Scientist: The target is a DUF982 domain-containing protein from Mesorhizobium.

Target sequence: MYWSSKPLSVATAISGDIRNLMNTRQAFDLLNGHWRSERSDKRRSAKPACRQALNGSVPADVAGNAFIDAAREAHMLVDCANQ

Starting minibinder: YASEREYRTMENANKESEKAKEELIRSGKLSESGEAELREEVEDEKLFVKWFKAWLREKKREDREERRRRNQ

Modelled complex:
């Protein structure tokens, strides 16, 4: 799995709590829930990317990269070494 | 890594999904809010296709750079 050995840390929209995402399911749940921006193109594209990875139609690393782009756009990435 | 073949597979899967959603909407069995939700999903899938194509283009550029460094 893309995230099983390298969890992704994001700051949620609620109070800025930091979450460690270990898999695509957790990322998908966050996209559908507490997101900092209401409607961004990267968030919108990341939802189907994660959904399709969960059902096996798309590789998990594609979903991971789509989510990272969305989180970066929303300024939710922690340790912005990943930019 | 994702590749051109994986892109075409995803593109074909999205076409089939879009057809199914359009037929469900056309069937008239959904509420107005249910139709709006499916239409939004179709639009989001179109954005994902565009994102994936752009992402592959960037990956190809990075691969060319890495290969060039190896072949010095």
């Amino acid at each position: 799995m893309y995230w099983s050995s390298k969890p992704l840390s994001v700051a949620t929209a609620i109070s800025g709590d930091i979450r460690n995402l270990m898999n695509t399911r957790q990322a998908f749940d966050l996209l559908n829930g507490h997101w900092r921006s209401e409607r961004s193109d990267k968030r919108r594209s990341a939802k189907p990317a994660c959904r399709q990875a969960l059902n096996g139609s798309v590789p998990a690393d594609v979903a991971g990269n789509a989510f990272i782009d969305a989180a970066r756009e929303a300024h939710m990435l922690v340790d912005c070494a990943n930019q | 890594y994702a590749s051109e073949r994986e892109y075409r597979t995803m593109e074909n899967a999205n076409k089939e999904s879009e057809k199914a959603k359009e037929e469900l909407i056309r069937s008239g069995k959904l509420s107005e809010s249910g139709e709006a939700e499916l239409r939004e999903e179709v639009e989001d899938e179109k954005l994902f296709v565009k994102w994936f194509k752009a992402w592959l283009r960037e990956k190809k550029r990075e691969d060319r750079e890495e290969r060039r460094r190896r072949n010095q």

Colleague: Every structure and binding outcome here is computed, and none is measured.

Scientist: What does p.Tyr1Arg + p.Phe48Gln do to the binder?

Colleague: Tyr1, in a loop, has no steady target contact, while Phe48 in helix 2 lies against target Ser45, Pro48, Ala49, Gln52, Val58 and Val62. The calculation strongly disfavors this variant. No reliable binding arrangement emerges. A polar amide may suit that largely nonpolar patch poorly, though the swaps aren't tested separately.

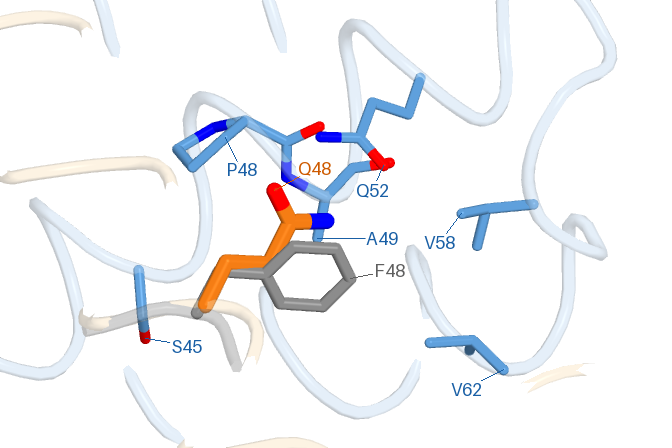
The p.Phe48Gln swap, overlaid on the earlier pose, with the old side chain gray, the new one orange, and target residues including Pro48, Ala49 and Val62 blue. These views use one predicted model apiece and draw its polar contacts as dashes; the discussion ignores those that don't recur across predictions.

Scientist: Back on the starting sequence, what about p.Tyr1Ser + p.Trp55Lys?

Colleague: Tyr1 has no partner, and Trp55 in helix 2 touches target Val62 and Asn65. The modelled interface improves, making this the parent sequence for further swaps. Ser1 makes no steady contact, but Lys55 forms a salt bridge with target Asp69, a plausible source of the gain. Binder Glu41 also meets target Arg51, although binder Glu6 nears the like-charged target Asp61.

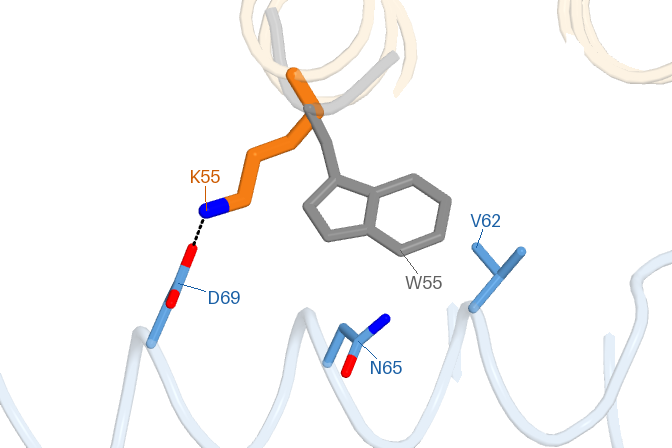
The p.Trp55Lys swap beside target Val62, Asn65 and Asp69.

Scientist: How does p.Glu40Arg + p.Leu47Val fare?

Colleague: Both sit in helix 2, where Glu40 currently lacks a steady partner and Leu47 rests against target Arg44 and Ser45. This variant underperforms badly in silico. The model cannot place it reliably. Arginine might repel target Arg39 and Arg44, while valine is shorter than leucine and less suited to helices.

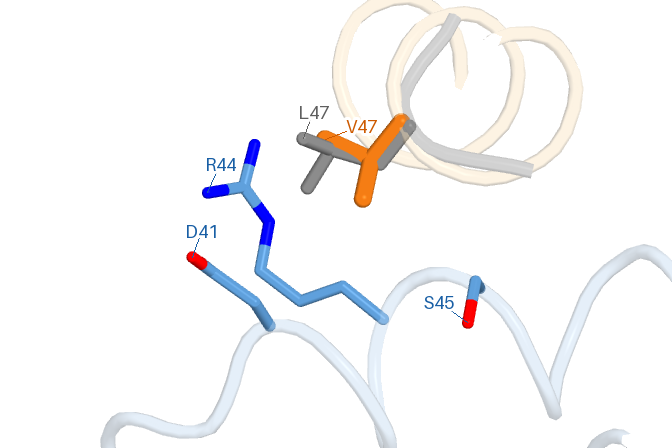
The p.Leu47Val swap with target Asp41, Arg44 and Ser45.

Scientist: And p.Glu40Gln + p.Trp51Leu?

Colleague: Glu40 is still unpaired. Trp51, in helix 2, contacts target Lys42, Asn65 and Ala66 and hydrogen-bonds to Asp69. By the model, the variant is far less likely to bind. It finds no dependable pose. Leucine lacks both tryptophan's broad ring and its hydrogen-bond donor, which may explain this, though Gln40 could contribute.

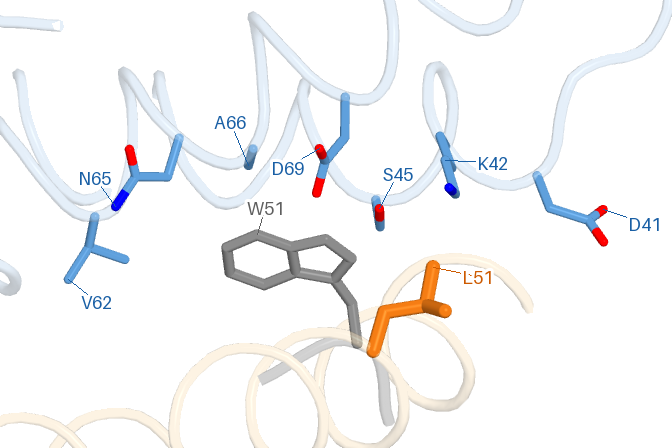
The p.Trp51Leu swap among target Lys42, Asn65, Ala66 and Asp69.

Scientist: What happens with p.Glu11Ile + p.Glu45Leu?

Colleague: Glu11 in helix 1 has no lasting contact, and Glu45 in helix 2 touches target Pro48. The calculation favors the pair, so both join the parent sequence. Ile11 has no steady partner and Leu45 only grazes target Pro48 and Gln52, so their own contacts explain little. The benefit may be indirect: binder Glu40 gains a salt bridge to target Arg44, and binder Met10 and Leu47 reach target Val62 and Asp41, respectively. Binder Glu6 loses target Pro59, but its like-charge encounter with Asp61 also disappears, as does that of binder Lys21 with target Arg51.

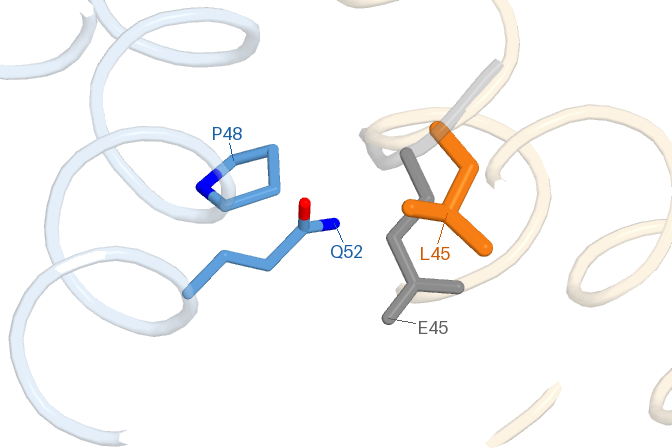
The p.Glu45Leu swap near target Pro48 and Gln52.

Scientist: What about p.Phe48Ala alone?

Colleague: The binder's Phe48 now covers target Ser45, Pro48, Ala49, Gln52 and Val62. The variant outperforms the parent sequence in silico and replaces it. Ala48 keeps only target Ser45 and Pro48, and binder Met10 and Phe52 lose contact with target Val62. A small, nonpolar, helix-friendly residue may let the helix seat more comfortably. A side chain that touches more of the target need not fit better.

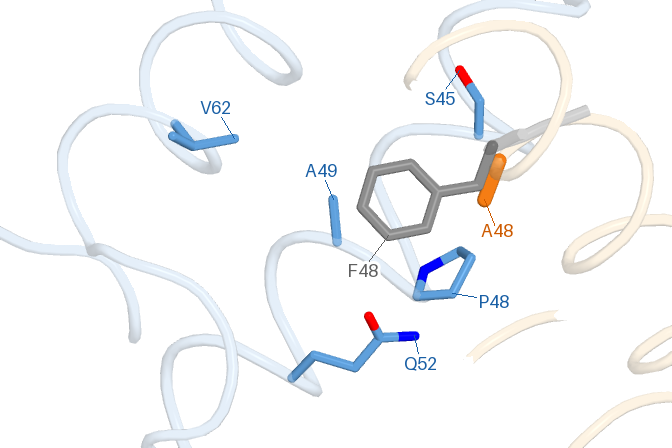
The p.Phe48Ala swap with target Ser45, Pro48, Ala49, Gln52 and Val62.

Scientist: How does p.Tyr7Met + p.Asp44Gln compare?

Colleague: Tyr7 in helix 1 touches target Val62. Asp44 in helix 2 lies against target Arg44 and Pro48, forming a salt bridge with the arginine. The pair is heavily disfavored by the calculation. No trustworthy complex results. Losing the charge pair is a plausible cause, but losing the tyrosine ring could matter too.

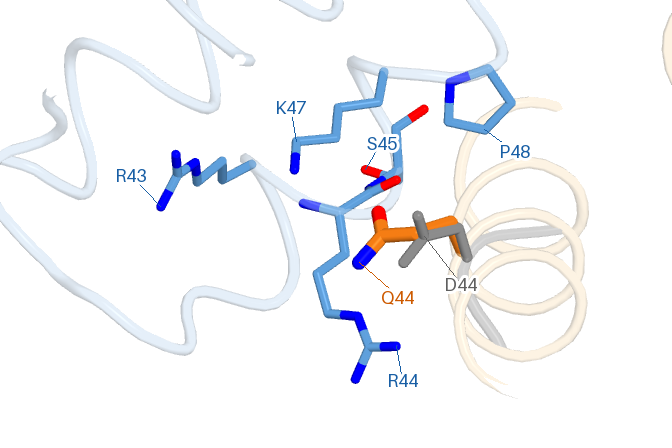
The p.Asp44Gln swap, overlaid on the earlier pose, near target Arg44, Lys47 and Pro48.

Scientist: And p.Asp44Asn + p.Ala48Phe?

Colleague: Binder Asp44 holds that salt bridge, and Ala48 meets target Ser45 and Pro48. The modelled interface deteriorates sharply. The binder shifts: Asn44 retains only target Pro48, Phe48 touches target Pro48 and Ala49, and Glu40 loses a backbone hydrogen bond with target Arg44. Lost charge and added bulk may both unseat the helix.

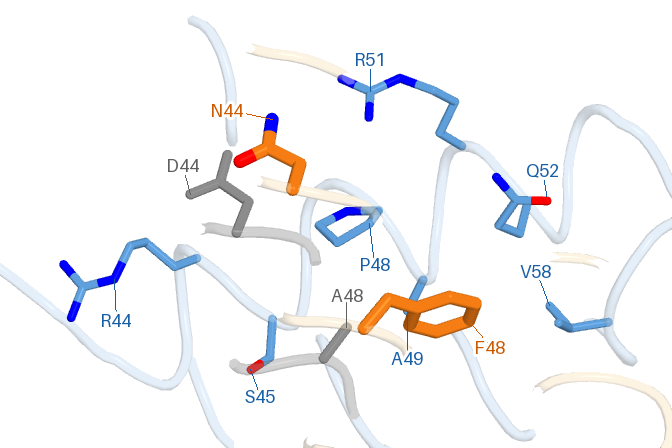
The p.Asp44Asn + p.Ala48Phe swaps beside target Arg44, Ser45, Pro48 and Ala49.

Scientist: What comes of p.Met10Val + p.Trp51Lys?

Colleague: Met10 in helix 1 leans on the target's loop residues Val58 and Pro59. Binder Trp51 spans target Lys42, Val62, Asn65 and Ala66 and hydrogen-bonds to Asp69. Binding becomes much less likely, by the model. The binder's placement is uncertain. Lysine could in principle pair with target Asp69, but probably cannot replace the ring's packing, and Val10 may add to the cost.

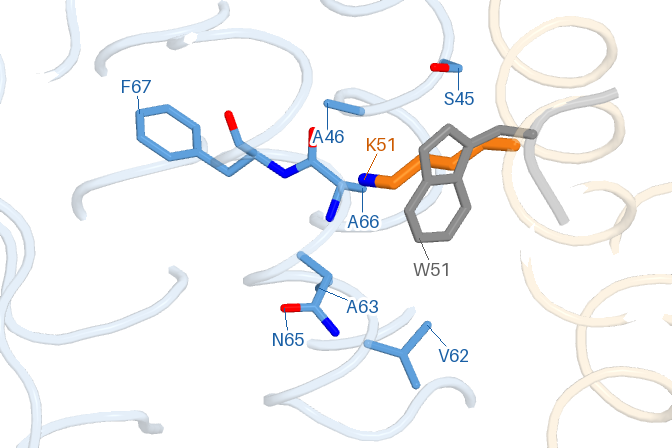
The p.Trp51Lys swap, overlaid on the earlier pose, near target Val62, Asn65 and Ala66.

Scientist: What about p.Met10Tyr + p.Glu23Lys?

Colleague: Met10 touches that same loop, while Glu23, also in helix 1, has no steady partner. The variant performs about equally in silico, so the parent sequence stays. Tyr10 keeps target Val58 and Pro59, although binder Ala48 loses target Ser45. The loop seems to accept an aromatic ring in methionine's place.

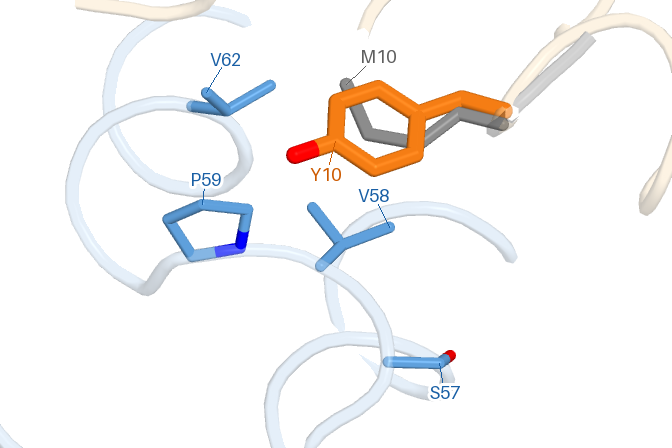
The p.Met10Tyr swap with target Ser57, Val58, Pro59 and Val62.

Scientist: And p.Glu43Thr by itself?

Colleague: Glu43 in helix 2 only brushes target Arg44. The calculation has no real preference, and the swap isn't kept. Thr43 does settle against that arginine, but the contact apparently adds little.

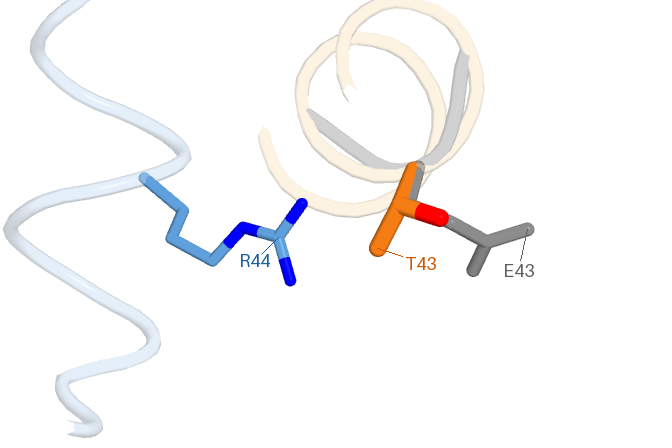
The p.Glu43Thr swap next to target Arg44.

Scientist: How does p.Leu47Ser + p.Lys55Phe do?

Colleague: Binder Leu47 lies along target Asp41, Arg44 and Ser45, and binder Lys55 pairs with target Asp69. In silico, the variant underperforms by a wide margin. It has no convincing bound position. Serine offers little packing surface and phenylalanine cannot form a salt bridge, so either could be responsible.

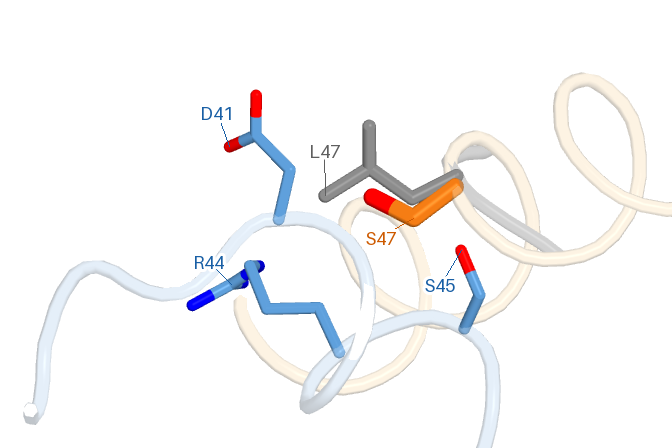
The p.Leu47Ser swap beside target Asp41, Arg44 and Ser45.

Scientist: What does p.Asp44Glu + p.Lys55Leu give?

Colleague: The binder's Asp44 and Lys55 form salt bridges to target Arg44 and Asp69, respectively. The calculation strongly disfavors replacing them this way. It yields no reliable complex. Glutamate keeps the charge, so its extra length may fit poorly, or the damage may come from losing the lysine.

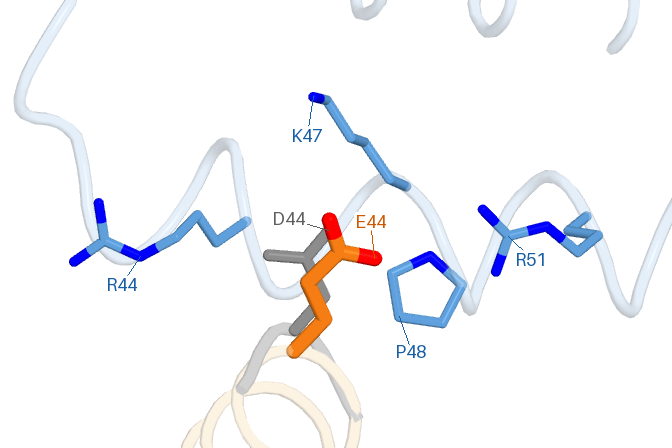
The p.Asp44Glu swap with target Arg44, Lys47, Pro48 and Arg51.

Scientist: And p.Met10Leu + p.Ala48Phe?

Colleague: Met10 contacts target Val58 and Pro59, while Ala48 contacts target Ser45 and Pro48. The modelled interface deteriorates. Leu10 keeps only target Val58. Phe48 adds target Ala49 and Val62, and binder Phe52 also reaches that valine, but binder Glu40 loses its backbone hydrogen bond with target Arg44. This fits a preference for a small residue at binder position 48, though Leu10 may share the cost.

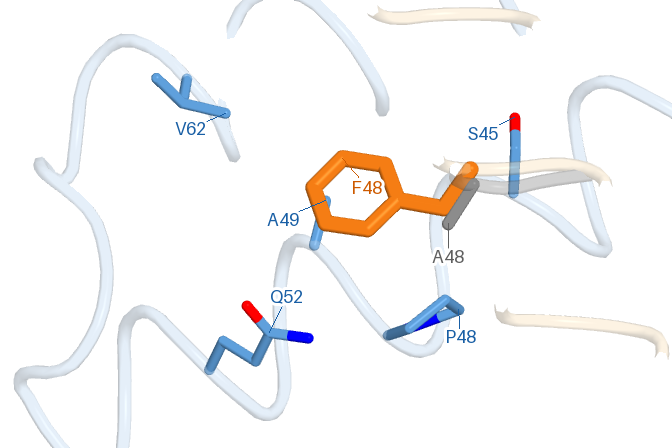
The p.Ala48Phe swap among target Ser45, Pro48, Ala49, Gln52 and Val62.

Scientist: What about p.Tyr7Leu + p.Asn14Thr?

Colleague: In helix 1, Tyr7 rests on target Val62 and Asn14 hydrogen-bonds to target Gln52. The model makes this variant far less likely to bind. Thr14 keeps the hydrogen bond, but Leu7 has no steady contact. Binder Met10 picks up target Val62, while the backbone bond between binder Glu40 and target Arg44 goes. Leucine may lack the needed reach, and threonine may strain the helix.

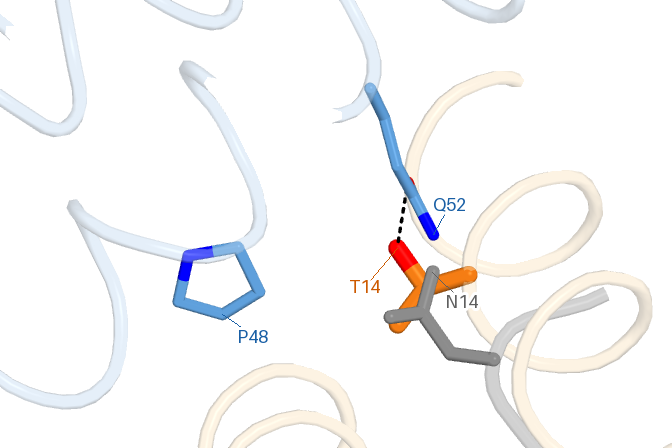
The p.Asn14Thr swap near target Pro48 and Gln52.

Scientist: How does p.Trp51Tyr + p.Phe52Tyr fare?

Colleague: Trp51 sits against target Lys42, Val62, Asn65 and Ala66 and bonds to Asp69. Its neighbor Phe52 skims target Ala49, Gln52, Val58 and Val62. The modelled interface deteriorates greatly. Tyr51 still hydrogen-bonds to target Asp69 and touches it along with Lys42, Ser45 and Ala66, but loses Val62 and Asn65. Binder Tyr52 makes only light contact. Binder Glu6 and Met10 gain target Val62, yet Ala48 loses target Pro48 and Glu40 loses its backbone bond. Tryptophan's shape may matter beyond its hydrogen bond, though the new hydroxyl on Tyr52 could also interfere.

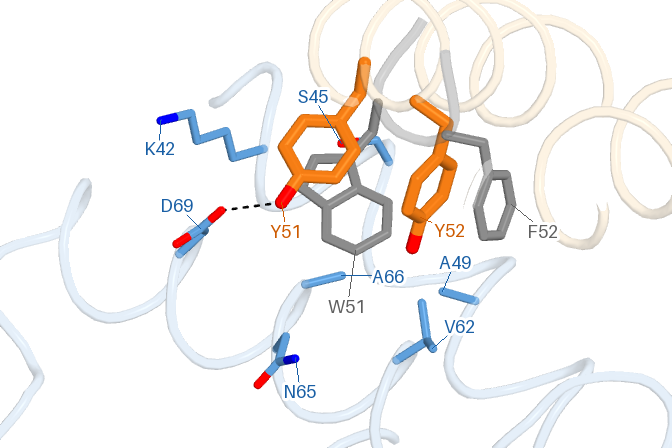
The p.Trp51Tyr + p.Phe52Tyr swaps with target Lys42, Val62, Asn65, Ala66 and Asp69.

Scientist: And p.Asp44Arg + p.Leu47Phe?

Colleague: Binder Asp44 pairs with target Arg44 and touches Pro48, while binder Leu47 meets target Asp41, Arg44 and Ser45. This variant severely underperforms in silico. The model settles on no clear arrangement. Arginine facing arginine probably turns attraction into repulsion, and phenylalanine may crowd the site.

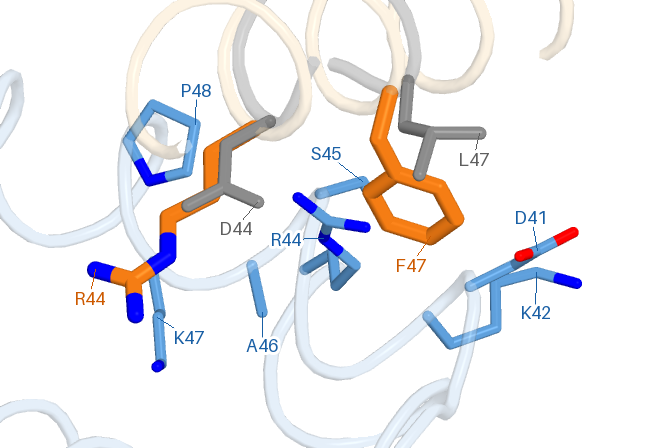
The p.Asp44Arg + p.Leu47Phe swaps, overlaid on the earlier pose, near target Asp41, Arg44, Ser45 and Pro48.

Scientist: Which sequence comes out best overall?

Colleague: The one carrying p.Tyr1Ser + p.Glu11Ile + p.Glu45Leu + p.Phe48Ala + p.Trp55Lys. It far outperforms the start in silico, and its interface is predicted with confidence.

Final sequence: SASEREYRTMINANKESEKAKEELIRSGKLSESGEAELREEVEDLKLAVKWFKAKLREKKREDREERRRRNQ

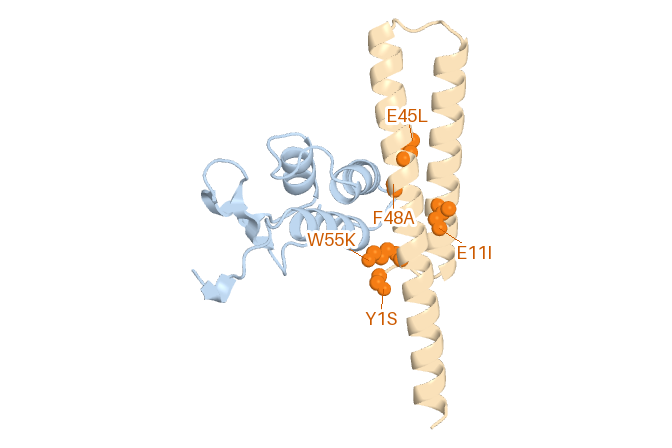
The whole final complex, with the target pale blue, the binder pale orange, and side chains that differ from the start as orange spheres.

Scientist: So what does this target want from a binder?

Colleague: The predictions favor an interface carried mainly by binder helix 2, with complementary charges at either end of the contact. At one end, acidic Glu40 and Asp44 pair with target Arg44, and Glu40 also reaches target Arg39. At the other, basic Lys55 pairs with target Asp69. Between them, the model prefers leucines at 45 and 47, a small alanine at 48 against target Pro48, and tryptophan at 51 for broad packing plus a hydrogen bond.

Helix 1 supports this with Tyr7 on target Val62, methionine or tyrosine at 10 on target Val58 and Pro59, and Asn14 bonded to target Gln52. Binder Ser1 adds a backbone hydrogen bond with target Asp61.

The calculation disfavors variants that replace binder Asp44, Leu47 or Trp51, remove the ring at 7, give up the acid at 40 or the base at 55, or put phenylalanine or glutamine at 48. Most of that evidence comes from paired swaps, so individual blame is uncertain. Only the gain from alanine over phenylalanine at 48 is isolated.